User: The target is a DUF4304 domain-containing protein from Promicromonosporaceae: MVTAQERFRVVVRERVAPALRSMGMRGSGQTFTLPSETCWAQLGIQRSAFSDREQILFTANLSVVNRVVWARSVAERPNLGAKPTPNTFSMSPERFQERIGRTAGGGDYWWRLSADGHDEDATCDHFLTTIEAYGVPALKREVRSRS

The starting minibinder is: GIKMELTSDLDDIDEEVPENVLKNARKIYFSLAKILNKKDLDNHELQIQIGKDSYLAIFADLEKGKQVTTIIPLSKKPETVVGEILHDIYKFLQ

Modelled complex:
Amino acid sequence: MVTAQERFRVVVRERVAPALRSMGMRGSGQTFTLPSETCWAQLGIQRSAFSDREQILFTANLSVVNRVVWARSVAERPNLGAKPTPNTFSMSPERFQERIGRTAGGGDYWWRLSADGHDEDATCDHFLTTIEAYGVPALKREVRSRS
Amino acid sequence: GIKMELTSDLDDIDEEVPENVLKNARKIYFSLAKILNKKDLDNHELQIQIGKDSYLAIFADLEKGKQVTTIIPLSKKPETVVGEILHDIYKFLQ
């Protein structure tokens, strides 16, 4: 018997992560970076705490912050870490942060992956299509704006 | 009403929130939802994130672009966590 978490781990490693890398991102966990010399441009996959053995609810967070700006923040608060965390929400005019559903023109949107995988193909296709159509372009736009 | 979320902020896909922590976090979430949905907070958001050692509660005024953050150890009782988060929210709203 496969739990939703076990299925999610496999789906992210074998299907989602390779697709994000083919879009030009780097990463091997739940956080992916679109390389930029001037900015941290990131996509984070985030799980809802209302997930259970039968389904994982997940979304993506987009984040862009100028590297010099981030380094100044770290100098003031060293526990922030050298690399920003796209899944940690903060309100800052110097940092772009947005849920992918809002970027795609809708409200907040959460994908569902069921333990039995009946929804796997449709869920992954929609999630990755949304990232490719709206997420990556938004990251590139915000890098240009904040360089 | 107020937009509320409960998430796990673990970076490792192999990590899961322990069941007892998850149960407590959901109790905190629903206690706060019951209280805060009675208030006029349409332009506000509360996100509760479960970390390795603590809850991180972020209450944001989306119109003004300001927020308050409350950090509470996971070892605290749900009732105490609710009280500390509400204290910071009410102070922020003044």

Where do they meet?

Advisor: The binder's first strand pairs with the target's backbone at Arg47 and Ala49, and the following loop reaches a target helix bearing Arg9 and Arg13. The binder's helix rests against the target's Phe50, while its other strands face the loop from Asn87 to Met91. All structures and binding changes here are computational predictions, not observations.

User: What do Leu6Val and Ile13Glu do in the first step?

Advisor: Predicted binding is about the same, so neither is kept. Val6 preserves leucine's contacts with the target's Ala49 and Phe50. Glu13 gives up packing against the target's Gln30 but forms a salt bridge with its Arg13, possibly an even trade.

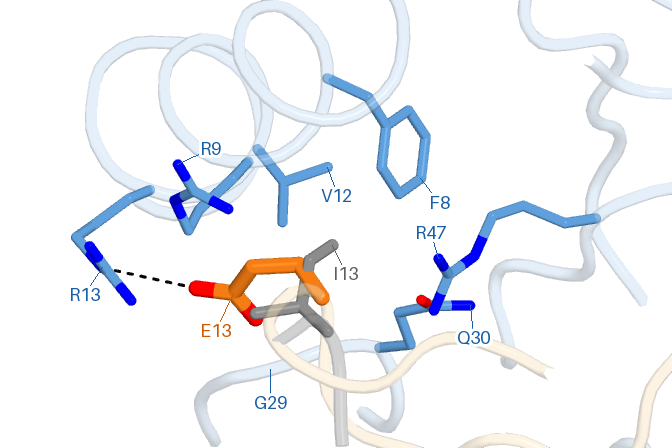
Ile13Glu near the target's Phe8, Arg9, Val12 and Arg13, with the old side chain gray, the new one orange and target residues blue. Only one of the repeated predictions is pictured each time, with dashes for its possible hydrogen bonds; the text follows the consensus of the predictions, so the two can differ.

User: And Lys3Phe?

Advisor: It is predicted to weaken binding and is dropped. Lysine forms a salt bridge with the target's Asp108, which uncharged phenylalanine only grazes.

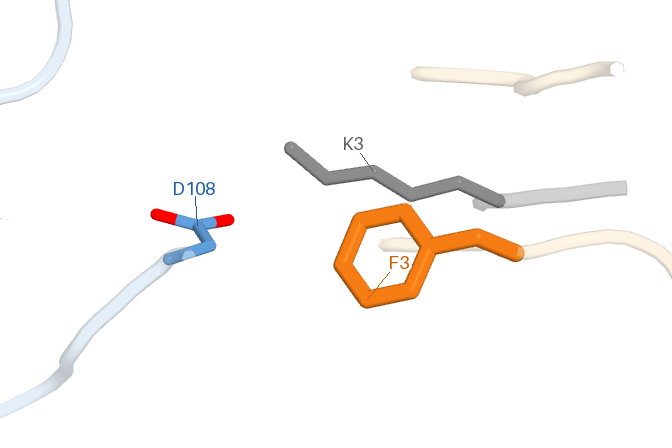
Lys3Phe beside the target's Asp108.

User: What about Lys3Arg, Asp9Trp and Leu10Gln?

Advisor: Predicted binding is weaker, so the starting design stays. Arg3 keeps the salt bridge and Gln10 gains a hydrogen bond to the target's Arg47. However, Trp9 loses aspartate's contacts with the target's Asn87 and Thr88, and the binder's Ser8 loses its backbone pairing. Those losses may outweigh the gain.

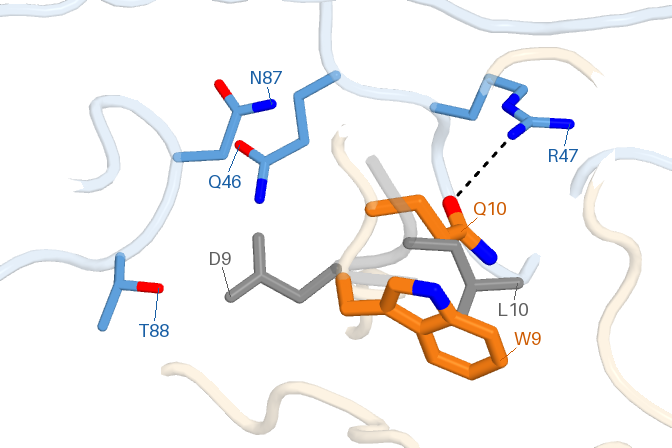
Leu10Gln and Asp9Trp with the target's Gln46, Arg47, Asn87 and Thr88.

User: How do Asp11Glu, Glu45Leu and Gly65Lys fare?

Advisor: They are predicted to strengthen binding, giving the best design so far. Leu45 packs against the target's Phe89, where glutamate had no lasting contact, and Lys65 reaches the target's Met91. Glu11 remains peripheral. The binder's Gln47 and Gln49 also gain hydrogen bonds to that loop. Covering its hydrophobic side chains plausibly helps, though no substitution can be credited alone.

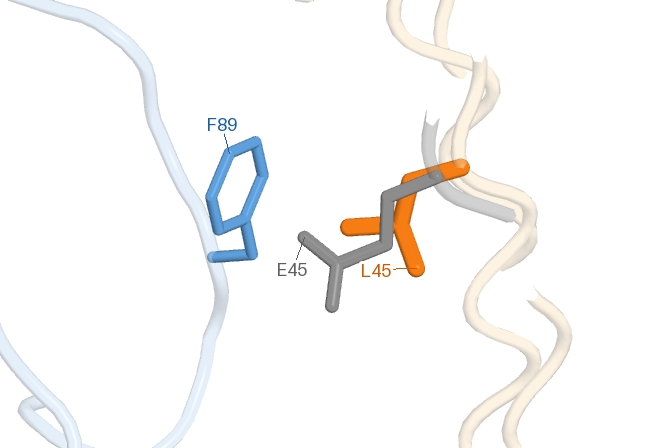
Glu45Leu beside the target's Phe89.

User: What happens with Arg26Met in the binder's helix?

Advisor: Predicted binding weakens, and arginine stays. Both residues pack against the target's Phe50, but methionine cannot donate arginine's hydrogen bonds to the backbone of Ala49 and Ser51, the likely cost.

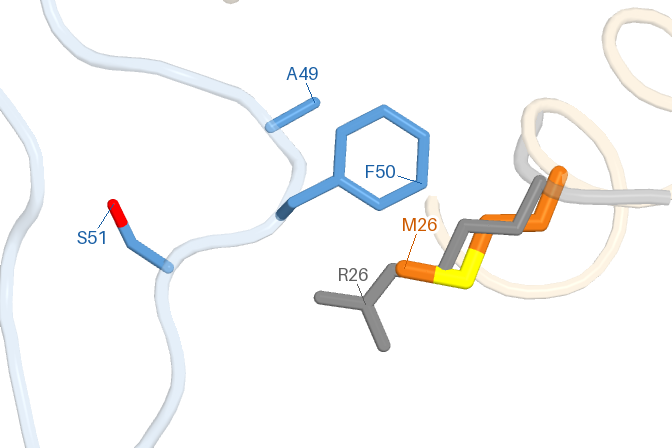
Arg26Met with the target's Ala49, Phe50 and Ser51.

User: And Leu10Tyr, Glu16Lys and Leu22Met?

Advisor: Predicted binding is much weaker, so all are discarded. Position 10 loses a backbone hydrogen bond to the target's Gln30, and Lys16 largely loses contact with its Gln5. Met22, like leucine, packs against the target's Ala49. Reversing a charge near an arginine-rich surface may also hurt.

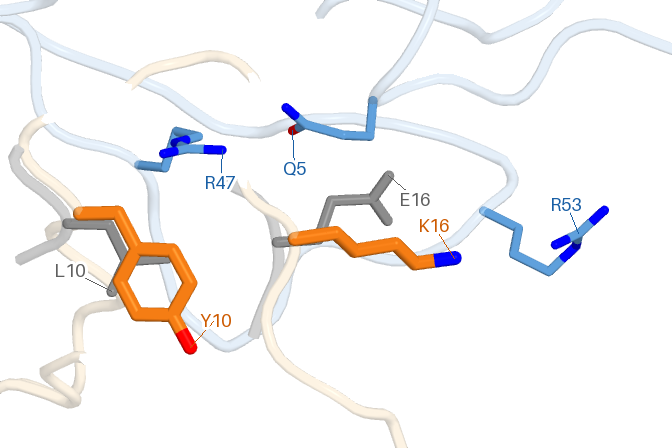
Glu16Lys and Leu10Tyr with the target's Gln5, Arg47 and Arg53.

User: What about Ile50Val and Ile58Val?

Advisor: The pair is predicted to strengthen binding and is carried forward. Val50 loses a faint contact with the target's Ala49, and Val58 only brushes Phe89, against which isoleucine packed. These contacts do not explain the gain.

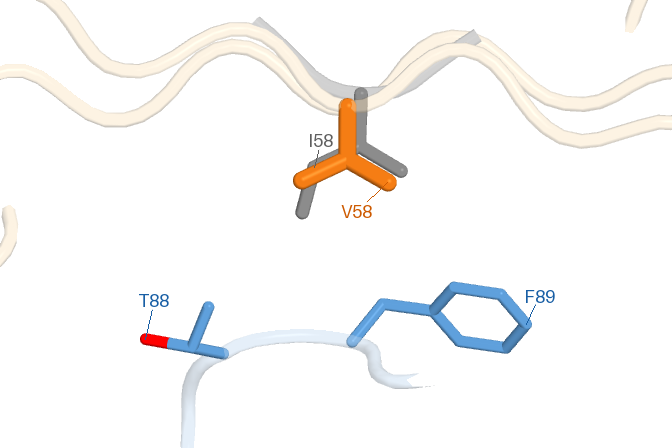
Ile58Val near the target's Thr88 and Phe89.

User: How do Ser8Asp and Lys65Arg compare?

Advisor: Predicted binding hardly changes, and neither is adopted. Asp8 adds a salt bridge with the target's Arg47, and Arg65 extends its packing from Met91 to Pro93. The binder's Leu62 loses contact with Met91, perhaps offsetting these additions.

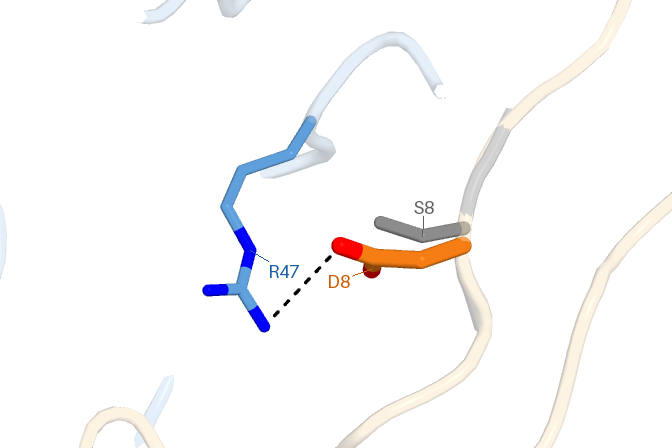
Ser8Asp beside the target's Arg47.

User: What comes of Asp14Ala, Arg26Tyr and Gln67Asn?

Advisor: They are predicted to weaken binding and are set aside. Ala14 forfeits salt bridges with the target's Arg9 and Arg13. Tyr26 still hydrogen-bonds to the target's Ala49 but not Ser51, and the shorter Asn67 stops packing against Ser90. Any of these could contribute.

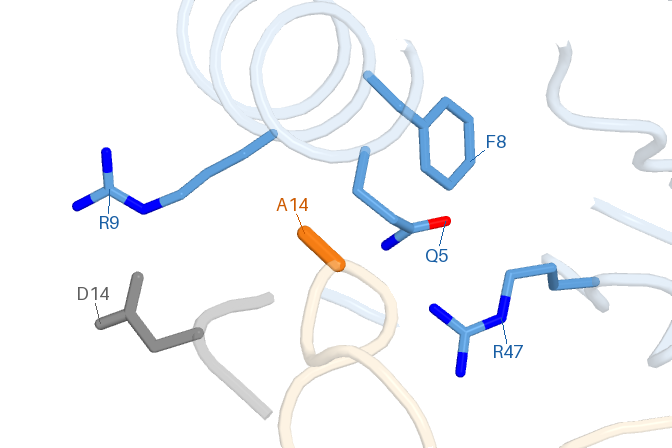
Asp14Ala near the target's Gln5, Phe8, Arg9 and Arg47, with the old binder laid onto the new pose.

User: And Arg26Lys with Ala60Arg?

Advisor: Predicted binding is weaker, so neither stays. Lys26 keeps the charge and the packing against the target's Phe50, yet loses both backbone partners, suggesting that arginine's geometry matters. Arg60, like alanine, touches the target's Phe89, but the binder's Leu45 and Gln47 lose their contacts there, possibly through crowding.

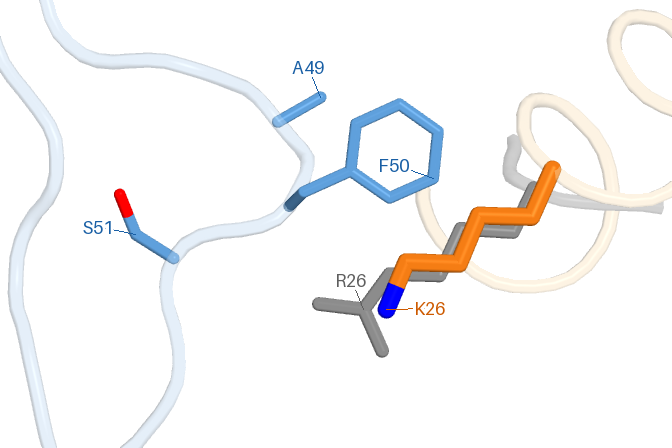
Arg26Lys with the target's Ala49, Phe50 and Ser51.

User: What does Lys66Phe do?

Advisor: It leaves predicted binding essentially unchanged and is not kept. Either side chain only skims the target's Met91.

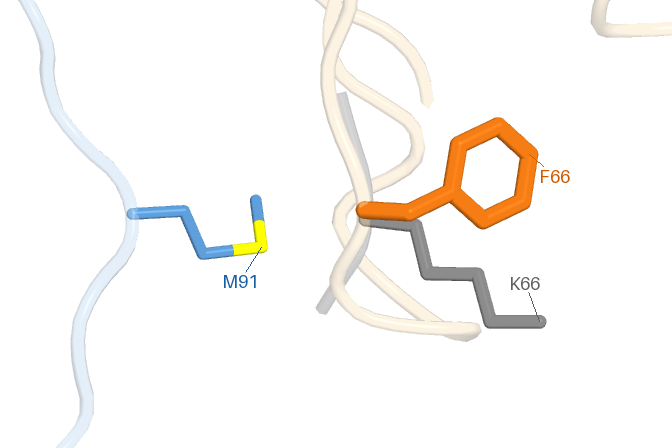
Lys66Phe near the target's Met91.

User: And Ser8Ile?

Advisor: It is predicted to strengthen binding, making this the best design so far. Isoleucine keeps the backbone pairing with the target's Arg47 and replaces serine's extra hydrogen bond with packing against Arg47, Ser48 and Ala49. Its branched side chain suits a strand and probably fills this surface better. Nearby, the binder's Asp9 and Glu11 gain hydrogen bonds to the target's Gln30, and Glu11 to Thr31, while Leu10 loses its own.

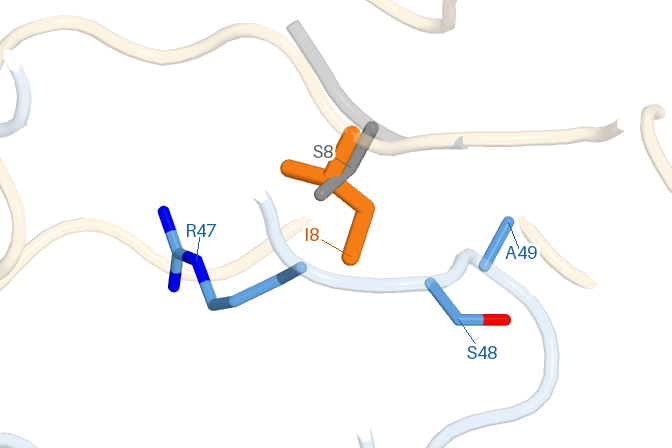
Ser8Ile with the target's Arg47, Ser48 and Ala49.

User: What about Glu11Arg, Tyr29Phe and Gln47Ile?

Advisor: Predicted binding weakens, and the set is dropped. Arg11 loses the hydrogen bonds to the target's Gln30 and Thr31. Ile47 packs against the target's Phe89 but cannot replace glutamine's bonds to the backbone of Asn87 and Phe89. Phe29 keeps tyrosine's contact with the target's Phe50, so the polar losses seem likelier causes.

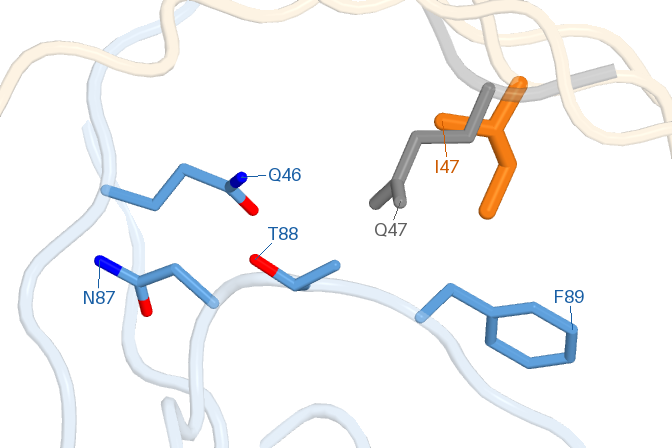
Gln47Ile with the target's Gln46, Asn87, Thr88 and Phe89.

User: How do Glu11Ser and Glu15Trp fare?

Advisor: They are predicted to weaken binding greatly and are discarded. Ser11 also loses the bonds to the target's Gln30 and Thr31. Trp15 retains its backbone bond to the target's Arg47, but the binder's Asp14 loses its salt bridge with Arg13. Removing two acids may suit this basic patch poorly.

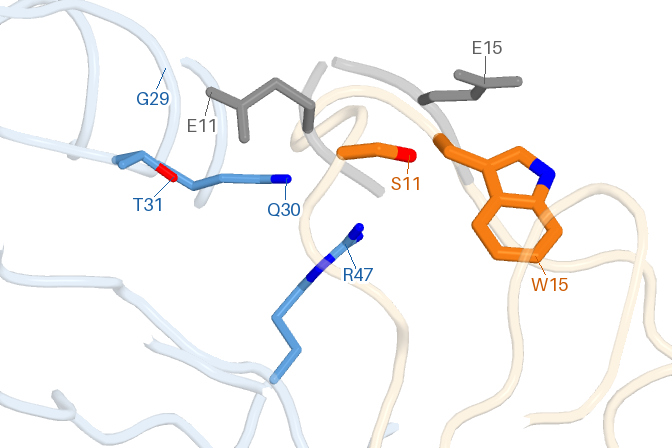
Glu11Ser and Glu15Trp with the target's Gly29, Gln30, Thr31 and Arg47.

User: What happens with Lys3His?

Advisor: Predicted binding stays about level, and lysine remains. In this design, unlike the starting one, Lys3 has only marginal contact with the target's Asp108, as does histidine, so there seems little to lose.

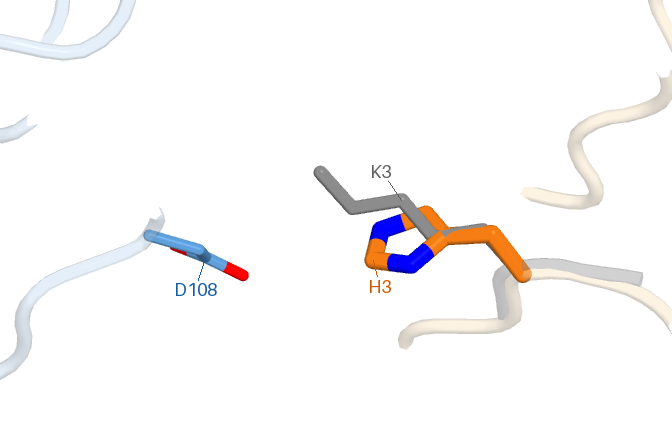
Lys3His near the target's Asp108.

User: And Leu56Ile?

Advisor: Predicted binding is much the same, so leucine stays. It only brushes the target's Thr88, and isoleucine makes no lasting contact.

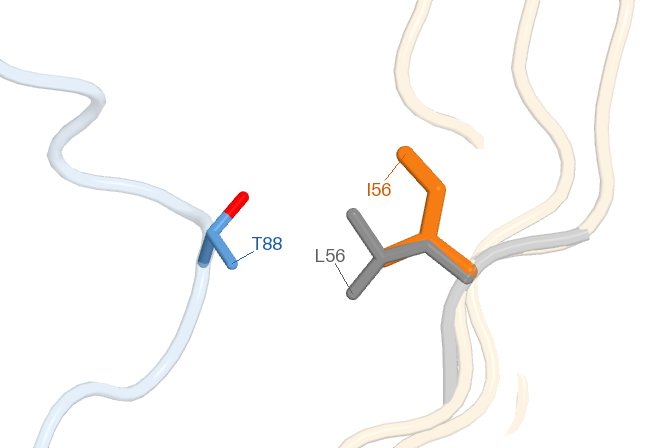
Leu56Ile near the target's Thr88.

User: Which design is best overall?

Advisor: The one carrying Ser8Ile, Asp11Glu, Glu45Leu, Ile50Val, Ile58Val and Gly65Lys. Its predicted binding is much stronger than the starting design's, with a confidently modelled interface.

Its sequence is: GIKMELTIDLEDIDEEVPENVLKNARKIYFSLAKILNKKDLDNHLLQIQVGKDSYLAVFADLEKKKQVTTIIPLSKKPETVVGEILHDIYKFLQ

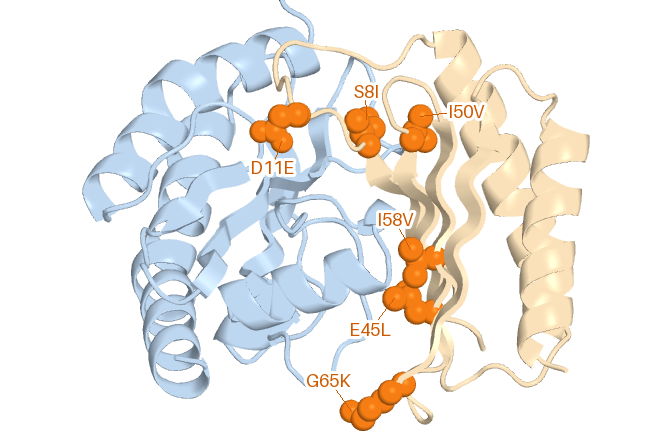
The final complex, with the target pale blue, the binder pale orange and side chains that differ from the start as orange spheres.

User: What does this target want from a binder?

Advisor: The predictions favor a strand paired with the target's Arg47 and Ala49 through binder positions 6 and 8, with branched, hydrophobic isoleucine at 8. They favor arginine at binder position 26, bonding to the backbone beside the target's Phe50, against which the binder's aromatic residues 29 and 30 also pack. Single substitutions support both Ile8 and Arg26.

Combined substitutions suggest, less certainly, keeping the binder's loop acidic at 11, 14, 15 and 16, near the target's arginines. They also favor covering the target's Phe89 and Met91 with the binder's Leu45 and Lys65, while glutamines at 47, 49 and 67 hydrogen-bond to that loop.

The predictions argue against replacing Arg26, removing or reversing the loop's negative charges, or trading those glutamines' hydrogen bonds for packing alone. The swaps at peripheral binder positions 56 and 66 offer no predicted gain.